# A nanobody against a helical face of a Mutator family transposase

The chemical problem at this site on a bacterial Mutator family transposase was to cover leucine, isoleucine and tryptophan side chains while satisfying the acids, amides and lysines around them. Burying nonpolar surface is generally favorable, but polar groups stripped of water need new partners. All structures and binding outcomes described here were computed, and none was measured in an assay.

Target sequence: MQLCIVHQIRNSIKYVASKNQKEFLKDLKLVYQASTKEIAESELIRLNEKWGSKYLLVLKSWQNKWDNLSLFFKYPPA

Starting nanobody: QVQLVESGGGLVQVGGSLRLSCVVSGSSISVYNMGWYRQAPGKRREMVADIYFAGNTDYAGSVKGRFTISRDNAKKTSYLQMNNVKPEDTGVYYCRLSGGNDYWGQGTQVTVSS

Predicted starting complex, target first:
């Protein structure tokens, strides 16, 4: 898992209530472990539909950094 | 290479309507925010409308109720419907795509005449 993804996950969890963290991280994993960028984008839209009203700033942060966060689909690990 | 091409600008009479289009190539737009900005001669570029990847919108106060931004992710296109135009709407209109980096079109001229 790339360092920018690790840092983004850590920054996101700071704003998620502890009672929601397990479920949120499970849903977030669908984004960064998607097999293609297209699937990741679909999962990010779904993440926003479920959590966007509660964690708008977290969803905005992933979206505003998407070019950088999605670079790992261009350069997958061997 | 991500590129944005605006179209639909031109001469429009006060009170008239005009629709601007912005076509994006070299990227999908589905998780990107899009927007329209404008610049009149001698003024700074100002936000006109934003549309977020989730579909919610935001407008400058001076255009609220008159302009509508929309997007078509399948066509990689953003639209700005300009209704009831005023002389102060005259300027170059720029499309923006945002998702980490900012991408801008070259602009399309809108001129409102009486």
């Amino acid at each position: 898992m790339q360092l920018c993804i690790v840092h983004q996950i850590r920054n996101s969890i700071k704003y998620v209530a502890s009672k929601n963290q397990k479920e949120f991280l499970k849903d977030l994993k669908l984004v960064y472990q998607a097999s293609t960028k297209e699937i990741a984008e679909s999962e990010l839209i779904r993440l926003n539909e479920k959590w966007g009203s509660k964690y708008l700033l977290v969803l905005k942060s992933w979206q505003n950094k998407w070019d950088n966060l999605s670079l790992f689909f261009k350069y997958p690990p061997a | 290479q991500v590129q944005l091409v605006e179209s639909g600008g031109g001469l429009v009479q006060v009170g008239g309507s005009l629709r601007l289009s912005c076509v994006v190539s070299g990227s999908s737009i589905s998780v990107y925010n899009m927007g329209w900005y404008r610049q009149a001669p001698g003024k700074r570029r100002e936000m006109v409308a934003d549309i977020y990847f989730a579909g919610n919108t935001d407008y400058a106060g001076s255009v609220k109720g008159r302009f509508t931004i929309s997007r078509d992710n399948a066509k990689k296109t953003s639209y700005l419907q300009m209704n009831n135009v005023k002389p102060e709407d005259t300027g170059v209109y720029y499309c923006r795509l945002s998702g980490g980096n900012d991408y801008w079109g070259q602009g399309t001229q809108v001129t409102v005449s009486s």

Numbering is sequential along each chain and follows no antibody scheme. In the starting model, V31 in the binder's CDR1 lay against target E41, L44, I45 and W66, and F53 in CDR2 rested on target N48 and Q63. CDR3 ran alongside target Q63 to D67. Each variant was compared with the reference, the best design up to that point.

## The CDR3 backbone and the rim

G100E in the binder likely made a far poorer binder than the reference. G100 had formed a main-chain hydrogen bond with the backbone of target N64, and the variant could not be placed reliably. The loop may need glycine's small size or its unusual backbone angles here.

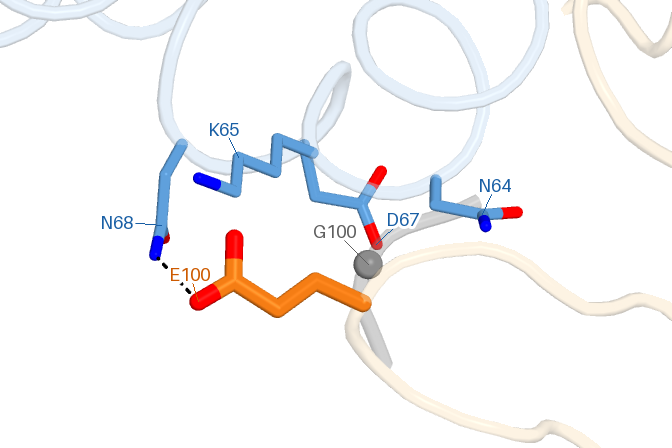
G100E near target N64, K65, D67 and N68, with the old side chain gray, the new one orange and target residues blue. The close-ups each come from a single predicted structure, whose polar contacts are dashed; only those that persist from model to model count as bonds in the text.

G100A with Y103F seemed to hurt predicted binding badly. No dependable model emerged. Phenylalanine lacks the hydroxyl with which binder Y103 presumably bonded to target D67, and alanine may have disturbed the backbone bond to target N64, so either could have been responsible.

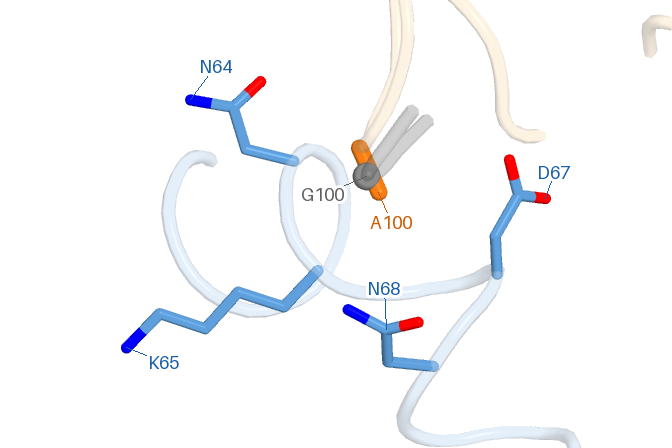
G100A beside target N64, K65, D67 and N68.

With S28T, predicted affinity roughly matched the reference. Threonine kept the hydrogen bond to target E41 and added contact with target E38, to no evident benefit, and serine stayed.

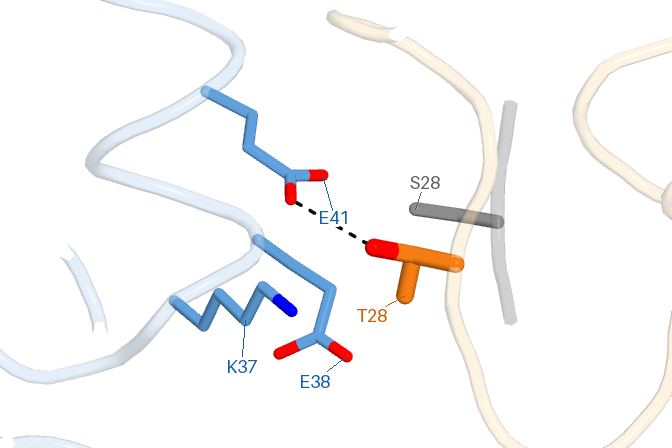
S28T beside target K37, E38 and E41.

The N101K variant was predicted to lose much of its affinity. Binder N101 had bonded to target D67 through both backbone and side chain. Lysine might seem a natural partner for that acid, but it gave no credible pose, suggesting that fit mattered more than charge.

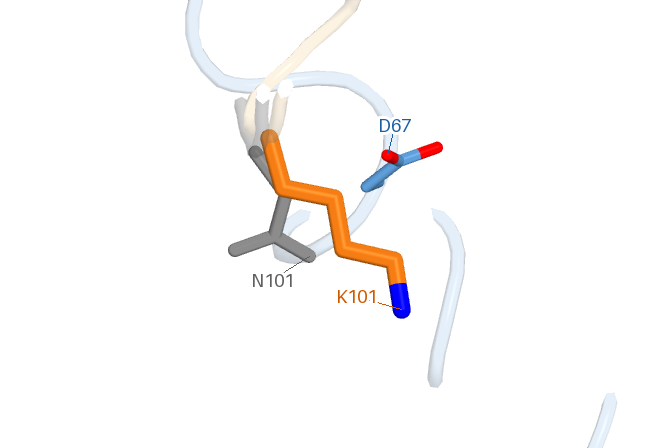
N101K beside target D67.

## Across the three loops

S28L, N33H, F53S and G100L together likely gave a far poorer binder. The original residues had engaged target E41, Q63, N48 and N64, and the new contacts could not be established. Losing binder G100 may have been enough to explain it.

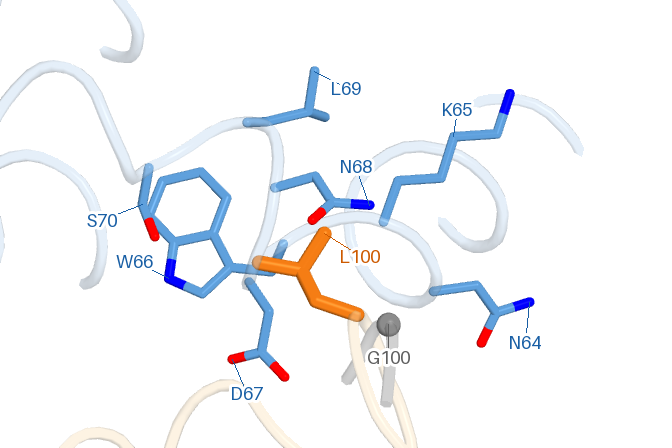
G100L laid onto the earlier design's pose, with target N64 through S70.

S28K, F53N, G99S and G100Q seemed to hurt modelled binding severely. The pose was uncertain. Both binder glycines had bonded to the target backbone, at N64, W66 and D67, and that close approach may not have accommodated the new side chains.

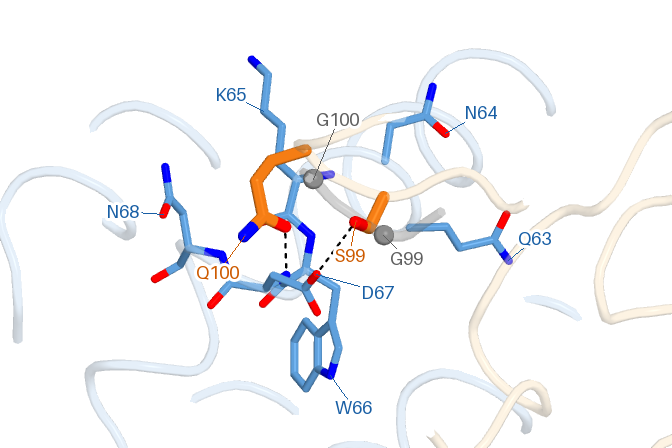
G100Q and G99S beside target Q63 through N68.

With S28R, S30R, Y32H and Y103H, predicted affinity decreased. All the replaced residues bore hydroxyls and had hydrogen-bonded to target E41 or D67. Without a trustworthy pose, there was no telling whether the arginines or histidines could reach those acids.

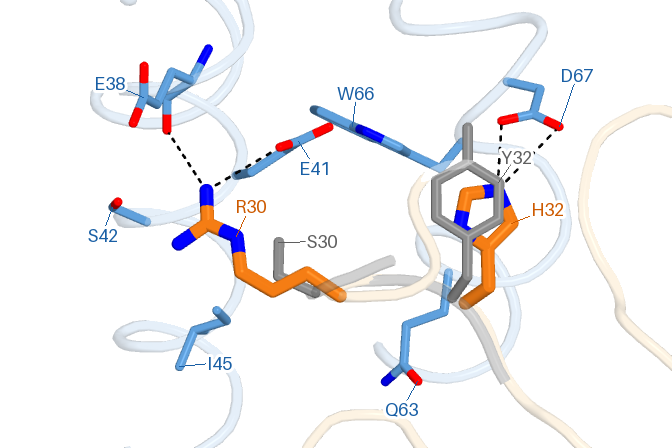
Y32H and S30R with target residues including E38, E41, W66 and D67.

The S30D variant lost a great deal of computed affinity. Binder S30 had hydrogen-bonded to target E41, so aspartate probably set one carboxylate against another, although the complex was too uncertain to show it.

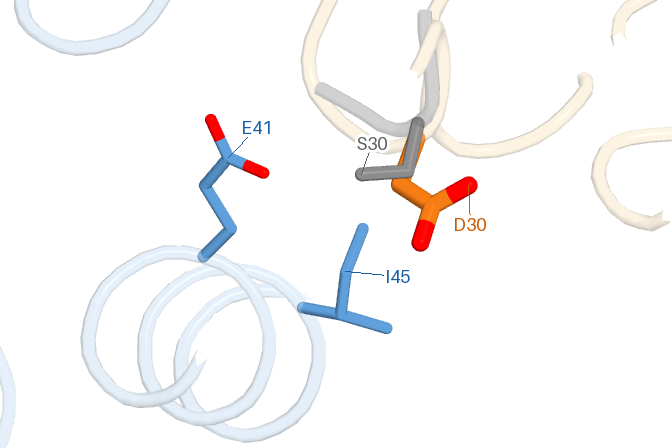
S30D beside target E41 and I45.

V31I, F53V, G99P and G100I likely produced a much poorer binder. No clear pose replaced the original packing around target L44 and N48. Proline has no amide hydrogen to donate, which could have disrupted binder G99's backbone bonding to target W66 and D67, but its effect was not isolated.

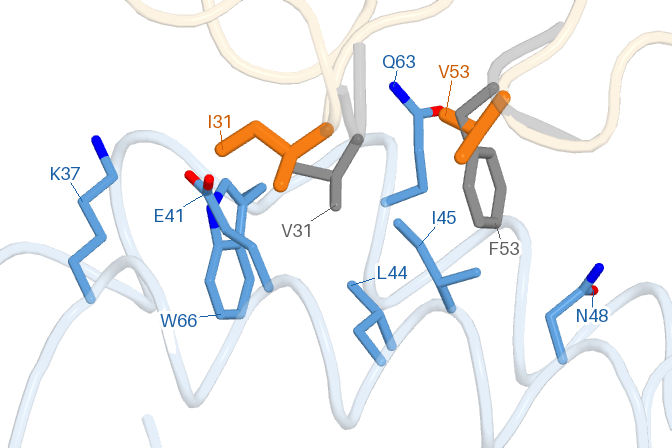
V31I and F53V laid onto the earlier design's pose, near target L44, I45, N48 and W66.

F53Y with G100Y seemed to weaken predicted binding sharply. The binding mode was unresolved. One substitution merely added a hydroxyl near target N48 and Q63, while the other put a whole ring where glycine had met target N64, making it the likelier cause.

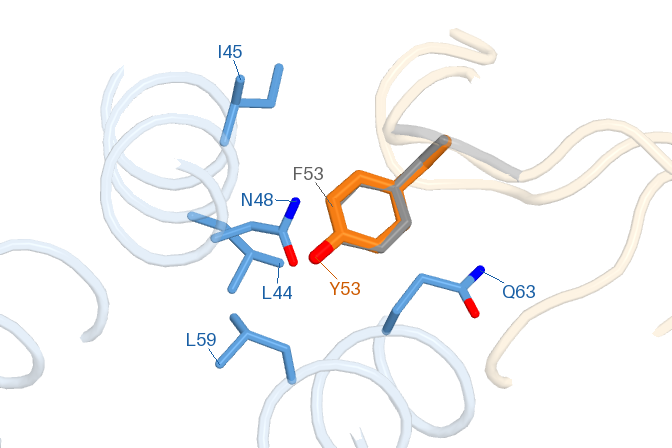
F53Y laid onto the earlier design's pose, near target I45, N48, L59 and Q63.

## Around target Q63, W66 and D67

With N33G and N101D, predicted affinity increased, and this variant became the reference. Binder G33 bonded to target Q63 through its backbone, while D101 only grazed target D67. Binder Y52 gained a hydrogen bond to target N48 and packing against N48 and L56, whereas binder V31 and S98 lost backbone bonds to target Q63. The nanobody may have settled differently, but the contacts did not clearly explain the gain.

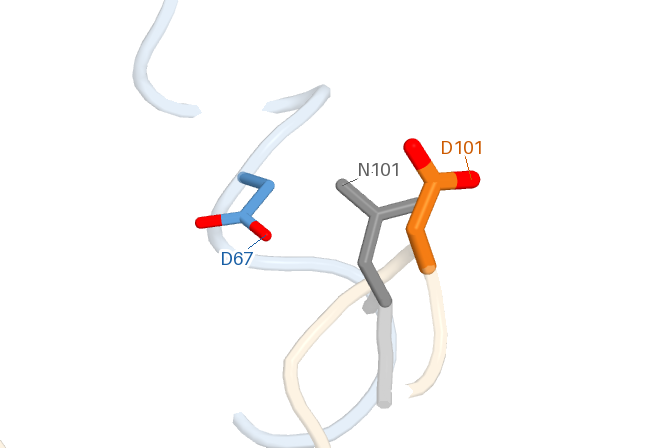
N101D beside target D67.

The variant with S28T, V31F, G99A and D101N gained predicted affinity and was carried forward. Binder F31 gave up valine's contact with target I45 but lay against W62 and Q63 as well as E41, L44 and W66, with backbone bonds to E41 and Q63. Binder A99 pressed against target W66 and D67, the restored N101 bonded to target D67 and N68, and T28 bonded to target E41 while touching K37 and E38. Binder Y32 gained a bond to target K37, though binder G33 and Y52 lost theirs to target Q63 and N48. Fuller burial of the tryptophans was a plausible reason, but no single substitution could be credited.

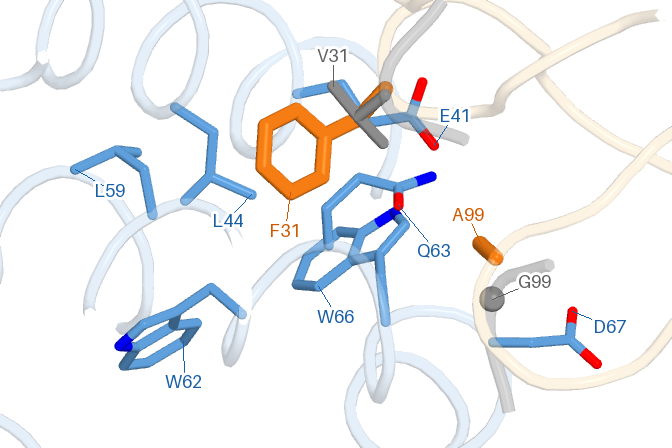
V31F and G99A with target residues including L44, W62, Q63, W66 and D67.

## The CDR1 and CDR2 side chains

T28Y likely made a far poorer binder than the reference. Threonine had fitted against target K37 and E38 while bonding to E41. Tyrosine yielded no convincing pose, perhaps because its ring was too bulky and held the hydroxyl too far out.

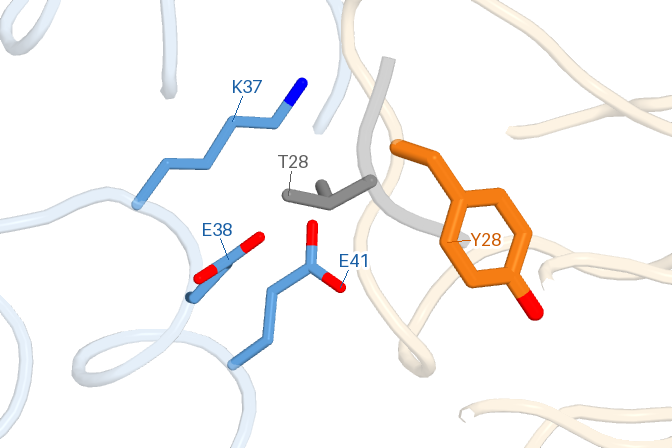
T28Y laid onto the earlier design's pose, beside target K37, E38 and E41.

F31S with Y52E seemed to hurt computed binding greatly. Serine removed the ring that had covered target L44, W62 and W66, and glutamate replaced a tyrosine that only brushed target K60. The nanobody could not be positioned with confidence.

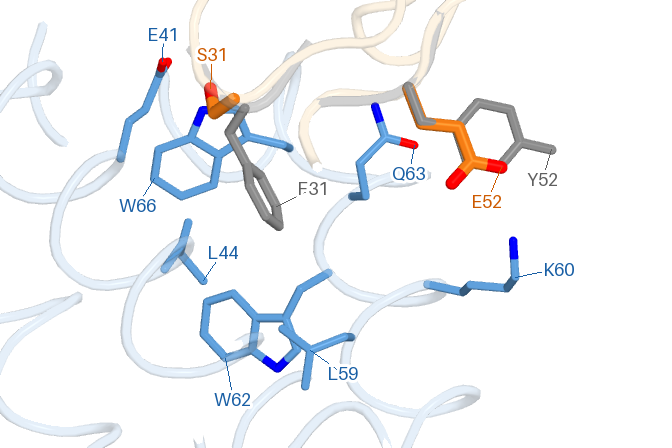
F31S and Y52E laid onto the earlier design's pose, near target L44, K60, W62 and W66.

With Y52E alone, predicted affinity also fell steeply, so the preceding loss could not be pinned on F31S. The tyrosine's marginal contact with target K60 did not explain this, and there was no reliable new pose to inspect.

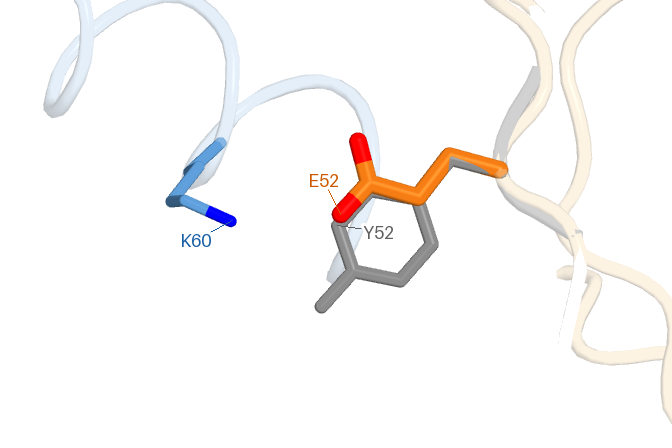
Y52E laid onto the earlier design's pose, beside target K60.

The G33N variant gained predicted affinity and became the reference. Glycine had by then almost lost touch with target Q63, and asparagine restored a hydrogen bond there. That apparently outweighed the lost packing of binder Y32 and A99 against target D67. Glycine's earlier appearance in an improved variant may have depended on N101D or on different neighbors.

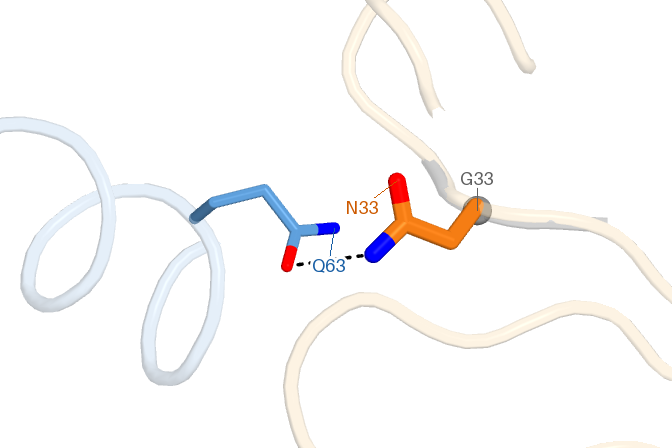
G33N beside target Q63.

Y32R likely gave a far poorer binder. Tyrosine had bonded to target K37 and D67 while lying against K37, E41 and W66. Arginine formed salt bridges with target E41 and D67 but brought its charge close to K37. Binder T28 also lost contact with that lysine, and binder S30 and F31 lost backbone bonds to target E41. Repulsion and lost packing probably cost more than the salt bridges returned.

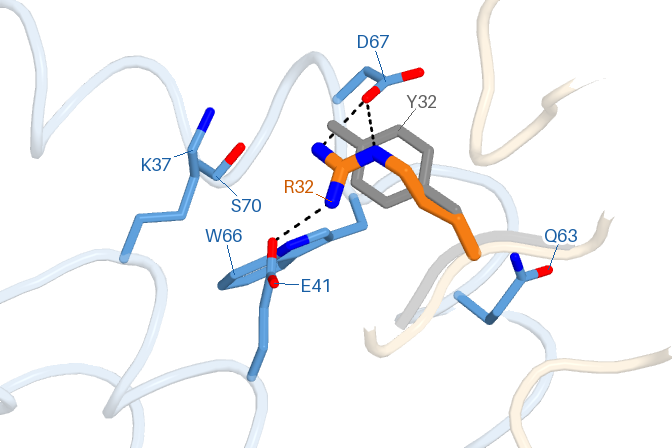
Y32R with target residues including K37, E41, W66 and D67.

## The whole interface

The best design was the reference established by G33N, which was predicted to bind far better than the start and had a confidently modelled interface. With binder positions 33 and 101 back to asparagine, its net substitutions were S28T, V31F and G99A.

Final nanobody: QVQLVESGGGLVQVGGSLRLSCVVSGSTISFYNMGWYRQAPGKRREMVADIYFAGNTDYAGSVKGRFTISRDNAKKTSYLQMNNVKPEDTGVYYCRLSAGNDYWGQGTQVTVSS

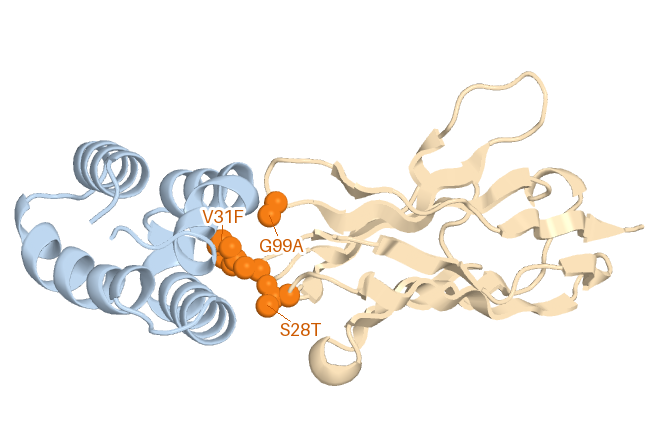
The final complex, with the target pale blue, the binder pale orange and side chains that differ from the start as orange spheres.

The predictions favored an interface carried by CDR1 and CDR3. At its center, they favored aromatic binder residues, with F31 over target L44, W62 and W66, and Y32 spanning target K37 and D67, supported by binder F53 against target I45, N48 and Q63. Where CDR3 met the target backbone, they favored very small residues, alanine at 99 and glycine at 100. Around the rim they favored neutral polar side chains on the binder: T28 and S30 at target E41, N33 at target Q63, and N101 and Y103 at target D67.

The predictions argued against tyrosine at binder position 28, acids at 30 or 52, and replacing G100, although only glutamate was tried there alone. They also argued against arginine at 32 and lysine at 101, despite the target's acids nearby.